# Edits to a nanobody against an OmpA-like domain

The target is an OmpA-like domain-containing protein from Candidatus Thiomargarita nelsonii.

Target sequence: MALTLQPGTERQLEALVAVLINLPNLTVEIHGHTDIQPFAGFSLVESKKRNKILSDKRAATVADALNSRGIDKTRLKIYGHGQEQPLIPVNSPDAWAKNRRVEIKVK

Starting nanobody, numbered sequentially along the chain: QVKLQESGGGLVQPGGSLRLSCASSVPNIKSYIMGWYRQAPGKQRELVAGIISFGITYYADSVKGRFTISRDDAKNTVFLQMNSLTTEDTAVYYCNAQLFDDGGSIEYWGQGTQVTVSS

Co-folded model of the target and the binder:
């Protein structure tokens, strides 16, 4: 099962928590992504590194939210993909907004 | 207003060690990407080490095995332990805090602390 979470959508998070509590053998993979926008004042190489860290933090934030609601950390796996796996690979504000996302895979 | 204050820099001989501290006024350091960057004269600022929640840390290849980033959430402080220093580590070291929401990011920088490795 794979889900894409929008920021600030607590209802989706609570629904996921309910599923995970009822199915205690499931493990959750949390995949973070960024858009391709570089950071001002950094090289393209350094911008990619910062986007990788940002994607890990984005995933970790969702993981922290699940953990605070009772899901054990051993069930949570975090994967940051930086800017390297765009959902929509074009340079526009609408595409960037959709690429800034977290995808949840329940296994 | 967020303030980051670095300390612990100084002059050290090659092979020596220093421990940098970054005291932070952010209310919950765990919510931030905390990091150390450095900039040598004539060079671009580069990431040295970073830390986020879940025990995840990052290191530049040039410092792996020699430097360790850590965080004390109760003291709102980030540390950089620097061992086996070489002259190539000479730089101003900056503490950095990044907070992201969906509409953008907020980033804070300290004033920097000088590290000089010289015989």
């Amino acid at each position: 099962m794979a889900l894409t979470l929008q920021p600030g959508t607590e209802r989706q998070l609570e629904a996921l928590v309910a599923v995970l509590i009822n199915l205690p053998n499931l493990t959750v993979e949390i995949h973070g992504h960024t858009d391709i926008q570089p950071f001002a004042g950094f090289s393209l190489v350094e911008s990619k590194k910062r986007n990788k860290i940002l994607s890990d933090k984005r995933a970790a934030t969702v993981a922290d939210a699940l953990n605070s609601r009772g899901i054990d950390k051993t069930r949570l796996k975090i994967y940051g993909h930086g800017q390297e796996q765009p959902l929509i690979p074009v340079n526009s504000p609408d595409a960037w907004a959709k690429n800034r996302r977290v995808e949840i895979k329940v296994k | 207003q967020v303030k980051l204050q670095e300390s612990g820099g100084g002059l050290v001989q090659p092979g020596g060690s220093l421990r940098l501290s970054c005291a932070s006024s952010v209310p919950n350091i765990k919510s931030y990407i905390m990091g150390w960057y450095r900039q040598a004269p004539g060079k671009q600022r580069e990431l040295v080490a970073g830390i986020i929640s879940f025990g995840i840390t990052y290191y530049a290849d040039s410092v792996k095995g020699r430097f360790t980033i850590s965080r004390d959430d109760a003291k709102n402080t980030v540390f950089l332990q620097m061992n086996s220093l070489t002259t190539e580590d000479t730089a101003v070291y900056y503490c950095n805090a990044q907070l992201f929401d969906d509409g953008g990011s907020i980033e804070y920088w300290g004033q920097g602390t000088q590290v000089t490795v010289s015989s």

All structures and outcomes described here are predicted by a model, and none has been measured.

## Step 1: K30P/I52P/F54I

K30P/I52P/F54I is predicted to be very harmful relative to the starting design, the first incumbent. In that design, the Lys30 backbone hydrogen-bonds to target Lys57, Ile52 packs against target Asp56 and Lys57, and Phe54 rests on target Ala63, Asp64, Lys73 and Ile78. The variant cannot be placed reliably. Proline may distort CDR1 or CDR2, but no single edit can be blamed.

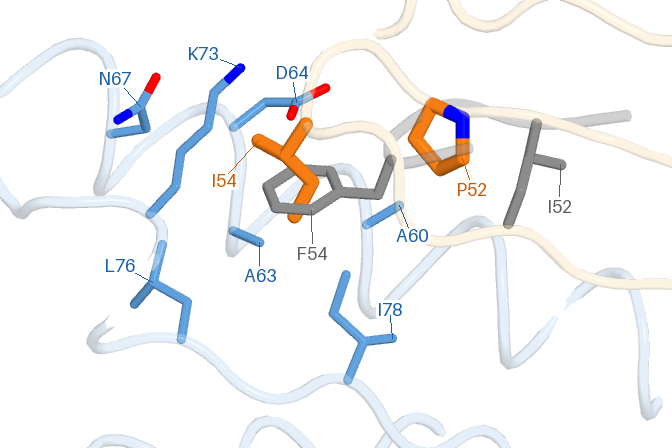
F54I and I52P near target Ala63, Asp64, Lys73 and Ile78, with old side chains gray, new ones orange and target residues blue. Dashes in these pictures mark polar contacts in a single prediction; the text follows the consensus of the predictions, so the two can differ.

## Step 2: F54S/F100V/I106E

F54S/F100V/I106E gives a large predicted loss. It removes the Phe54 ring and that of CDR3 Phe100, which lies against target Leu54; Ile106 has no lasting target contact. No dependable binding mode remains, plausibly because two nonpolar contacts shrink at once.

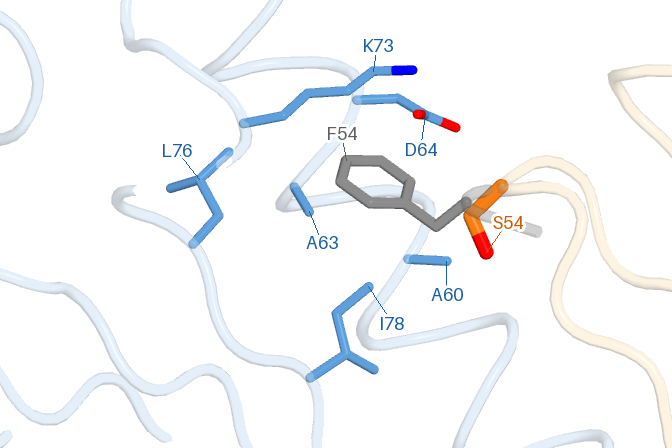
F54S, overlaid on the incumbent's pose, near target Ala63, Lys73 and Ile78.

## Step 3: D102Q/E107V

With D102Q/E107V, the modelled interaction gets much weaker. In the incumbent's CDR3, Asp102 touches target Pro7 and Glu107 forms a salt bridge with target Arg50. The variant's placement is uncertain, but valine cannot pair with arginine, which may contribute.

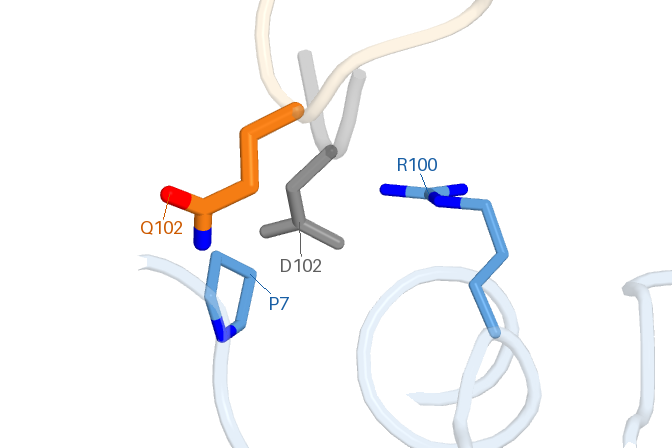
D102Q with target Pro7 and Arg100.

## Step 4: I52V

I52V is predicted to weaken binding sharply. Valine is one methylene smaller than the isoleucine lying against target Asp56 and Lys57. The model finds no convincing arrangement, so contacts cannot explain why so small a change costs so much.

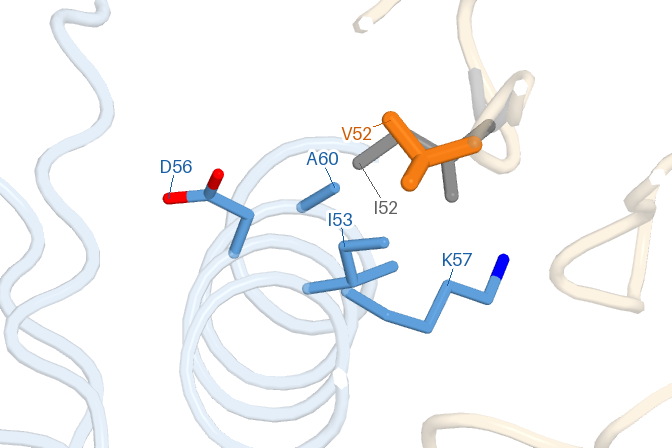
I52V, overlaid on the incumbent's pose, near target Asp56 and Lys57.

## Step 5: I33V

I33V is predicted to be harmless, though no improvement, and the incumbent stays. CDR1 Ile33 packs against Ile53, Leu54 and Lys57 on a target helix. Valine keeps the first and last of these, while binder Phe54 picks up target Leu76. A slightly smaller branched side chain appears to fit.

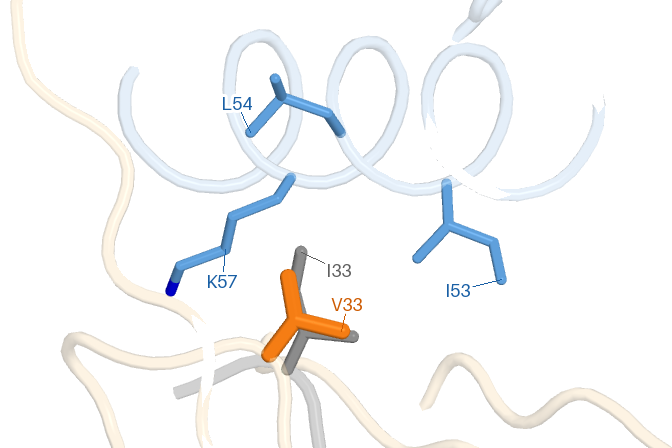
I33V with target Ile53, Leu54 and Lys57.

## Step 6: Y32L/Y58H

Y32L/Y58H brings a predicted gain and becomes the incumbent. In CDR1, Leu32 only grazes target Lys57, as tyrosine did. In CDR2, His58 retains the tyrosine's packing on target Ile53 and Asp56 and its hydrogen bond to the latter. The backbone hydrogen bond to target Lys57 passes from binder Lys30 to Ser31, and framework Leu47 reaches target Ile53. The binder may sit better, but neither edit is tested alone.

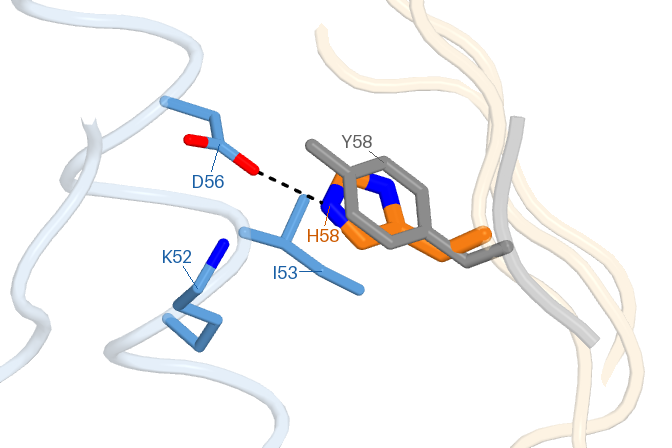
Y58H with target Lys52, Ile53 and Asp56.

## Step 7: I52L/I56F/E107D

I52L/I56F/E107D is predicted to be strongly harmful. Leu52 keeps target Lys57 but loses target Asp56. Phe56 retains the isoleucine's contacts with target Asp56 and Ile78 and adds target Ala60, while Asp107 preserves the salt bridge to target Arg50. The contacts change too little to explain the loss, although the reshaped CDR2 side chains may fit poorly.

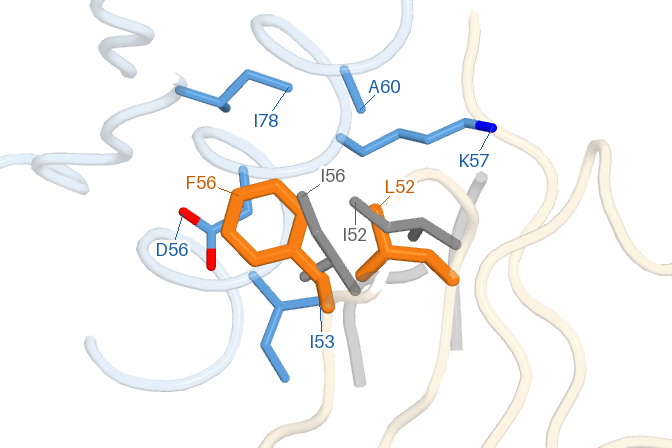
I52L and I56F near target Asp56, Lys57, Ala60 and Ile78.

## Step 8: I33F

A large predicted loss follows I33F. Where isoleucine meets target Ile53, Leu54 and Lys57, phenylalanine meets only Ile53. Since valine is tolerated here, the ring is probably too bulky to settle against the helix.

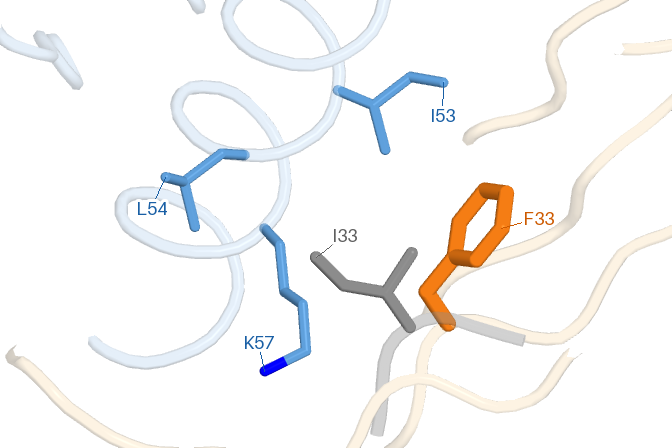
I33F with target Ile53, Leu54 and Lys57.

## Step 9: K30D/I52A/F100I

K30D/I52A/F100I is predicted to weaken binding greatly. Lys30 no longer has a steady partner, but Ala52 cuts back the side chain on target Asp56 and Lys57, and Ile100 replaces the ring on target Leu54. Lost packing is a possible cause, though the modelled complex is too uncertain to show it.

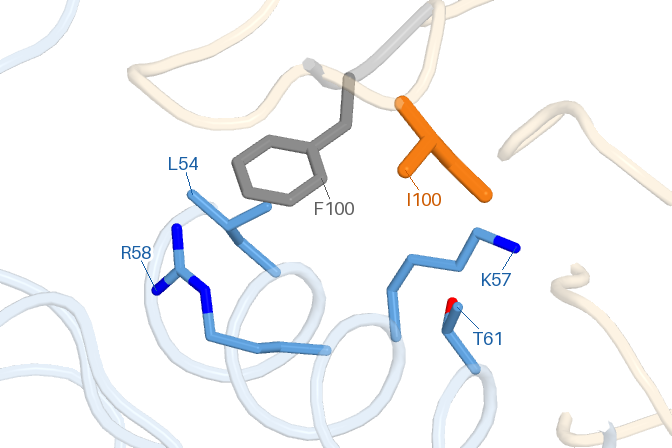
F100I, overlaid on the incumbent's pose, near target Leu54 and Lys57.

## Step 10: S31A/F54V/I56L

The modelled interaction gets far weaker with S31A/F54V/I56L. Val54 holds none of the phenylalanine's contacts, Leu56 leaves target Ile78 and only brushes target Asp56, and binder Ser53 loses its hydrogen bond to target Asp64. The backbone bond to target Lys57 returns from position 31 to Lys30, and Ile52 gains target Ile53. The CDR2 tip seems to have lost its hold.

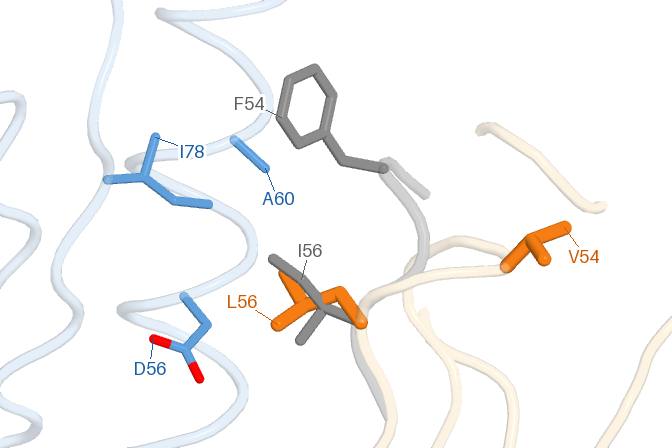
F54V and I56L near target Asp56, Ala60 and Ile78, with the old binder overlaid on the new pose.

## Step 11: S31H/I52P

S31H/I52P produces a steep predicted loss. Both original residues contact target Lys57, Ser31 through its backbone and Ile52 by packing. As with the earlier Pro52 variant, no reliable complex emerges, which suggests, without isolating the edit, that proline disturbs CDR2.

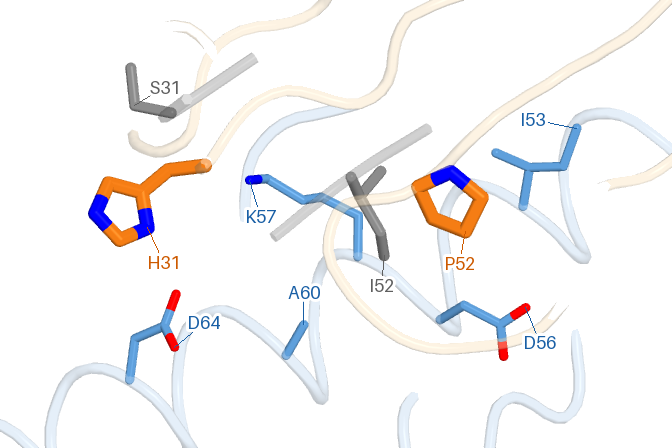
I52P and S31H near target Asp56, Lys57 and Asp64.

## Step 12: I56L/Q98Y

I56L/Q98Y is predicted to be harmful. Leu56 stays on target Asp56 but again misses target Ile78. In CDR3, Gln98's hydrogen bond to target Arg50 gives way to glancing tyrosine contacts with target Arg50 and Leu54. Binder Ser53 replaces Ser31 in bonding to target Lys57. Either edit could account for the loss.

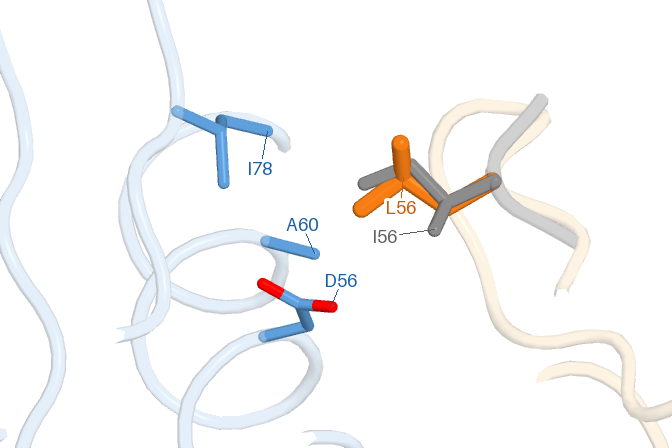
I56L with target Asp56, Ala60 and Ile78.

## Step 13: I52V

This time I52V leaves predicted binding about unchanged, and it is not kept. Val52 still packs against target Lys57, although both it and His58 lose their packing on target Asp56. The contrast with step 4 suggests that valine's effect depends on the background, which now includes Leu32 and His58.

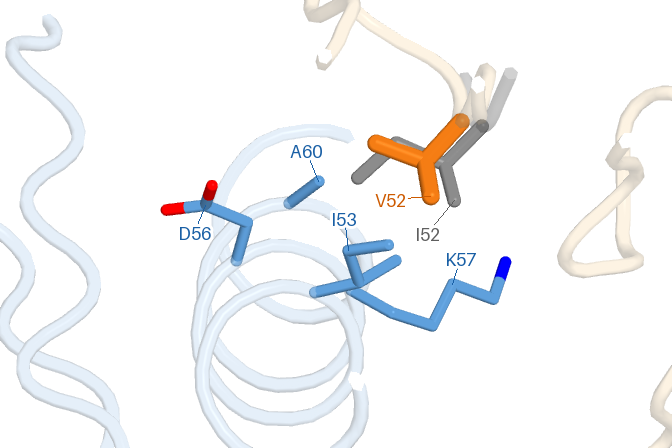
I52V with target Ile53, Asp56, Lys57 and Ala60.

## Step 14: S53G/I56R/Q98D

S53G/I56R/Q98D is predicted to weaken binding severely. Arg56 keeps the isoleucine's packing and adds a salt bridge to target Asp56 and a hydrogen bond to the backbone of target Ile78. Asp98 turns the hydrogen bond with target Arg50 into a salt bridge. However, Gly53 lacks the serine's bond to target Asp64, and His58 stops packing on target Asp56. A more flexible CDR2, or the cost of stripping water from Asp98, may outweigh the new charge pairs.

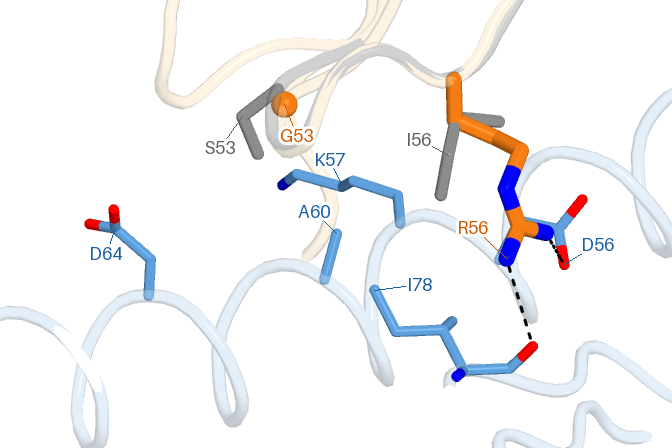
I56R and S53G near target Asp56, Ala60, Asp64 and Ile78.

## Step 15: I52V/I56R/E107D

I52V/I56R/E107D is predicted to strengthen binding and becomes the incumbent. Val52 keeps both target Asp56 and Lys57, Asp107 maintains the salt bridge to target Arg50, and binder Phe54 gains target Ala60. Arg56 pairs with target Asp56 while still packing on target Ile78, a dual role that suits its long chain and charged tip. That bridge is a plausible source of the gain, though it is not isolated. The result also shifts suspicion in step 14 toward Gly53 or Asp98.

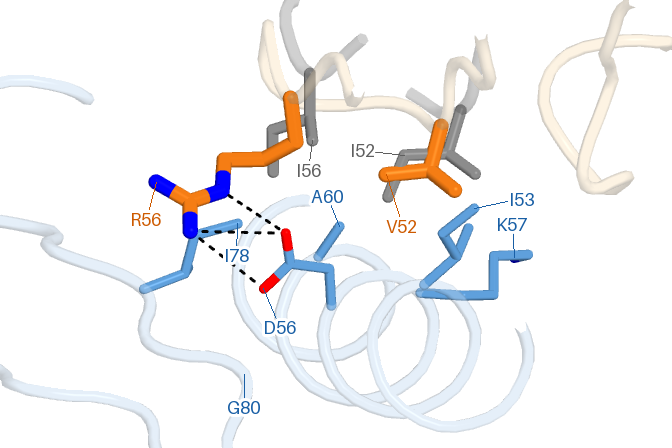
I52V and I56R near target Asp56, Lys57 and Ile78.

## Step 16: S31Y/I33M/V52A

For S31Y/I33M/V52A, the predicted loss is large. All three original residues meet target Lys57, and Ile33 also covers target Ile53 and Leu54. The variant has no trustworthy placement. Enlarging two side chains while shrinking a third may spoil the fit to this helix.

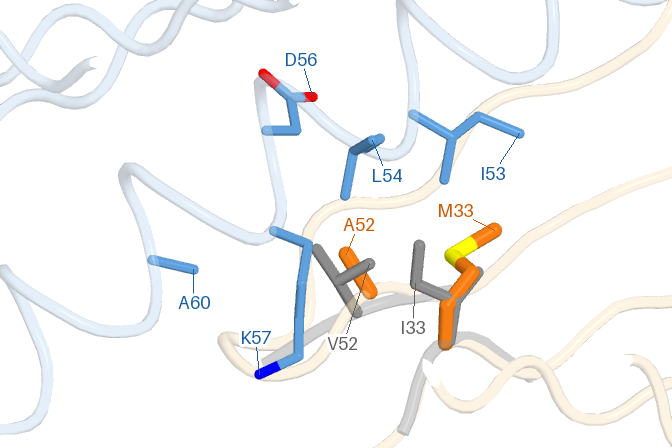
I33M and V52A, overlaid on the incumbent's pose, near target Ile53, Leu54, Asp56 and Lys57.

## Step 17: F100H

F100H is predicted to be helpful and is carried forward. Histidine keeps the phenylalanine's contact with target Leu54 and also reaches Phe39 in a target loop, while binder Leu47 gains target Lys49. The smaller, more polar ring may fit better between helix and loop.

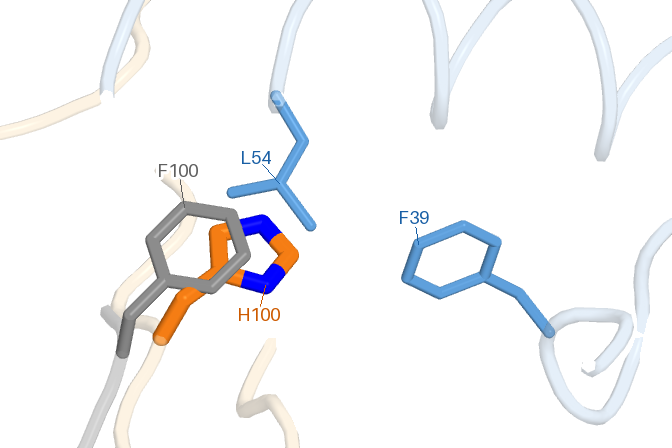
F100H with target Phe39 and Leu54.

## Step 18: N96I

N96I makes the modelled interaction weaker, so the incumbent stays. At the base of CDR3, both asparagine and isoleucine only skim target Arg50. Yet binder Gln98 loses its hydrogen bond to that arginine, and Leu47 leaves target Lys49. Asn96 may therefore help indirectly, by supporting the polar arrangement around target Arg50.

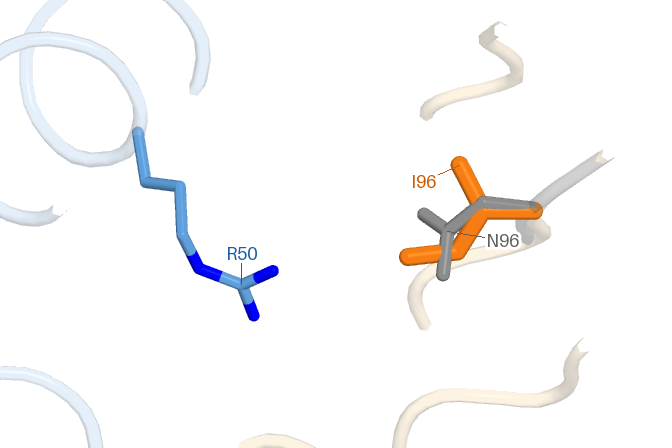
N96I with target Arg50.

## The resulting design

The best design is that of step 17, carrying Y32L/I52V/I56R/Y58H/F100H/E107D. It is predicted to bind far more strongly than the starting nanobody, with a confidently modelled interface.

Final sequence: QVKLQESGGGLVQPGGSLRLSCASSVPNIKSLIMGWYRQAPGKQRELVAGIVSFGRTHYADSVKGRFTISRDDAKNTVFLQMNSLTTEDTAVYYCNAQLHDDGGSIDYWGQGTQVTVSS

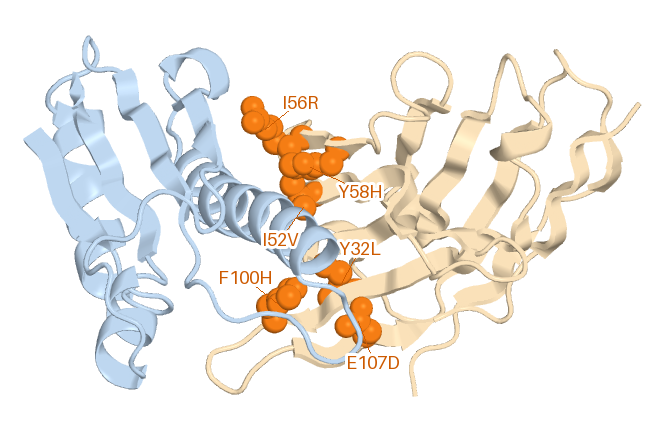
The final complex, with the target pale blue, the binder pale orange and side chains that differ from the start as orange spheres.

## What the target wants from a binder

Along the helix bearing target Ile53, Leu54 and Lys57, the predictions favor compact, branched side chains: isoleucine or valine at binder position 33, and isoleucine or, in a suitable background, valine at 52. They favor histidine at 100, against target Phe39 and Leu54, and retaining binder Phe54 on target Ala60, Ala63, Lys73, Leu76 and Ile78.

The target's charged residues have complementary partners in the favored design. Target Asp56 takes binder Arg56 and His58, and target Asp64 takes Ser53. Target Arg50 takes Tyr37, Gln98 and an acid at 107, with Asn96 nearby. Framework Tyr37 and Trp109 cover target Phe42, and Leu47 bonds through the backbone to target Glu46, though these three positions are never varied.

Single edits argue against a bulky ring at binder position 33 and isoleucine at 96. With less certainty, combined edits argue against proline or alanine at 52, glycine at 53, smaller nonaromatic residues at 54 or 100, leucine at 56, replacing Gln98 and removing the charge at 107. Added salt bridges alone do not guarantee a predicted gain.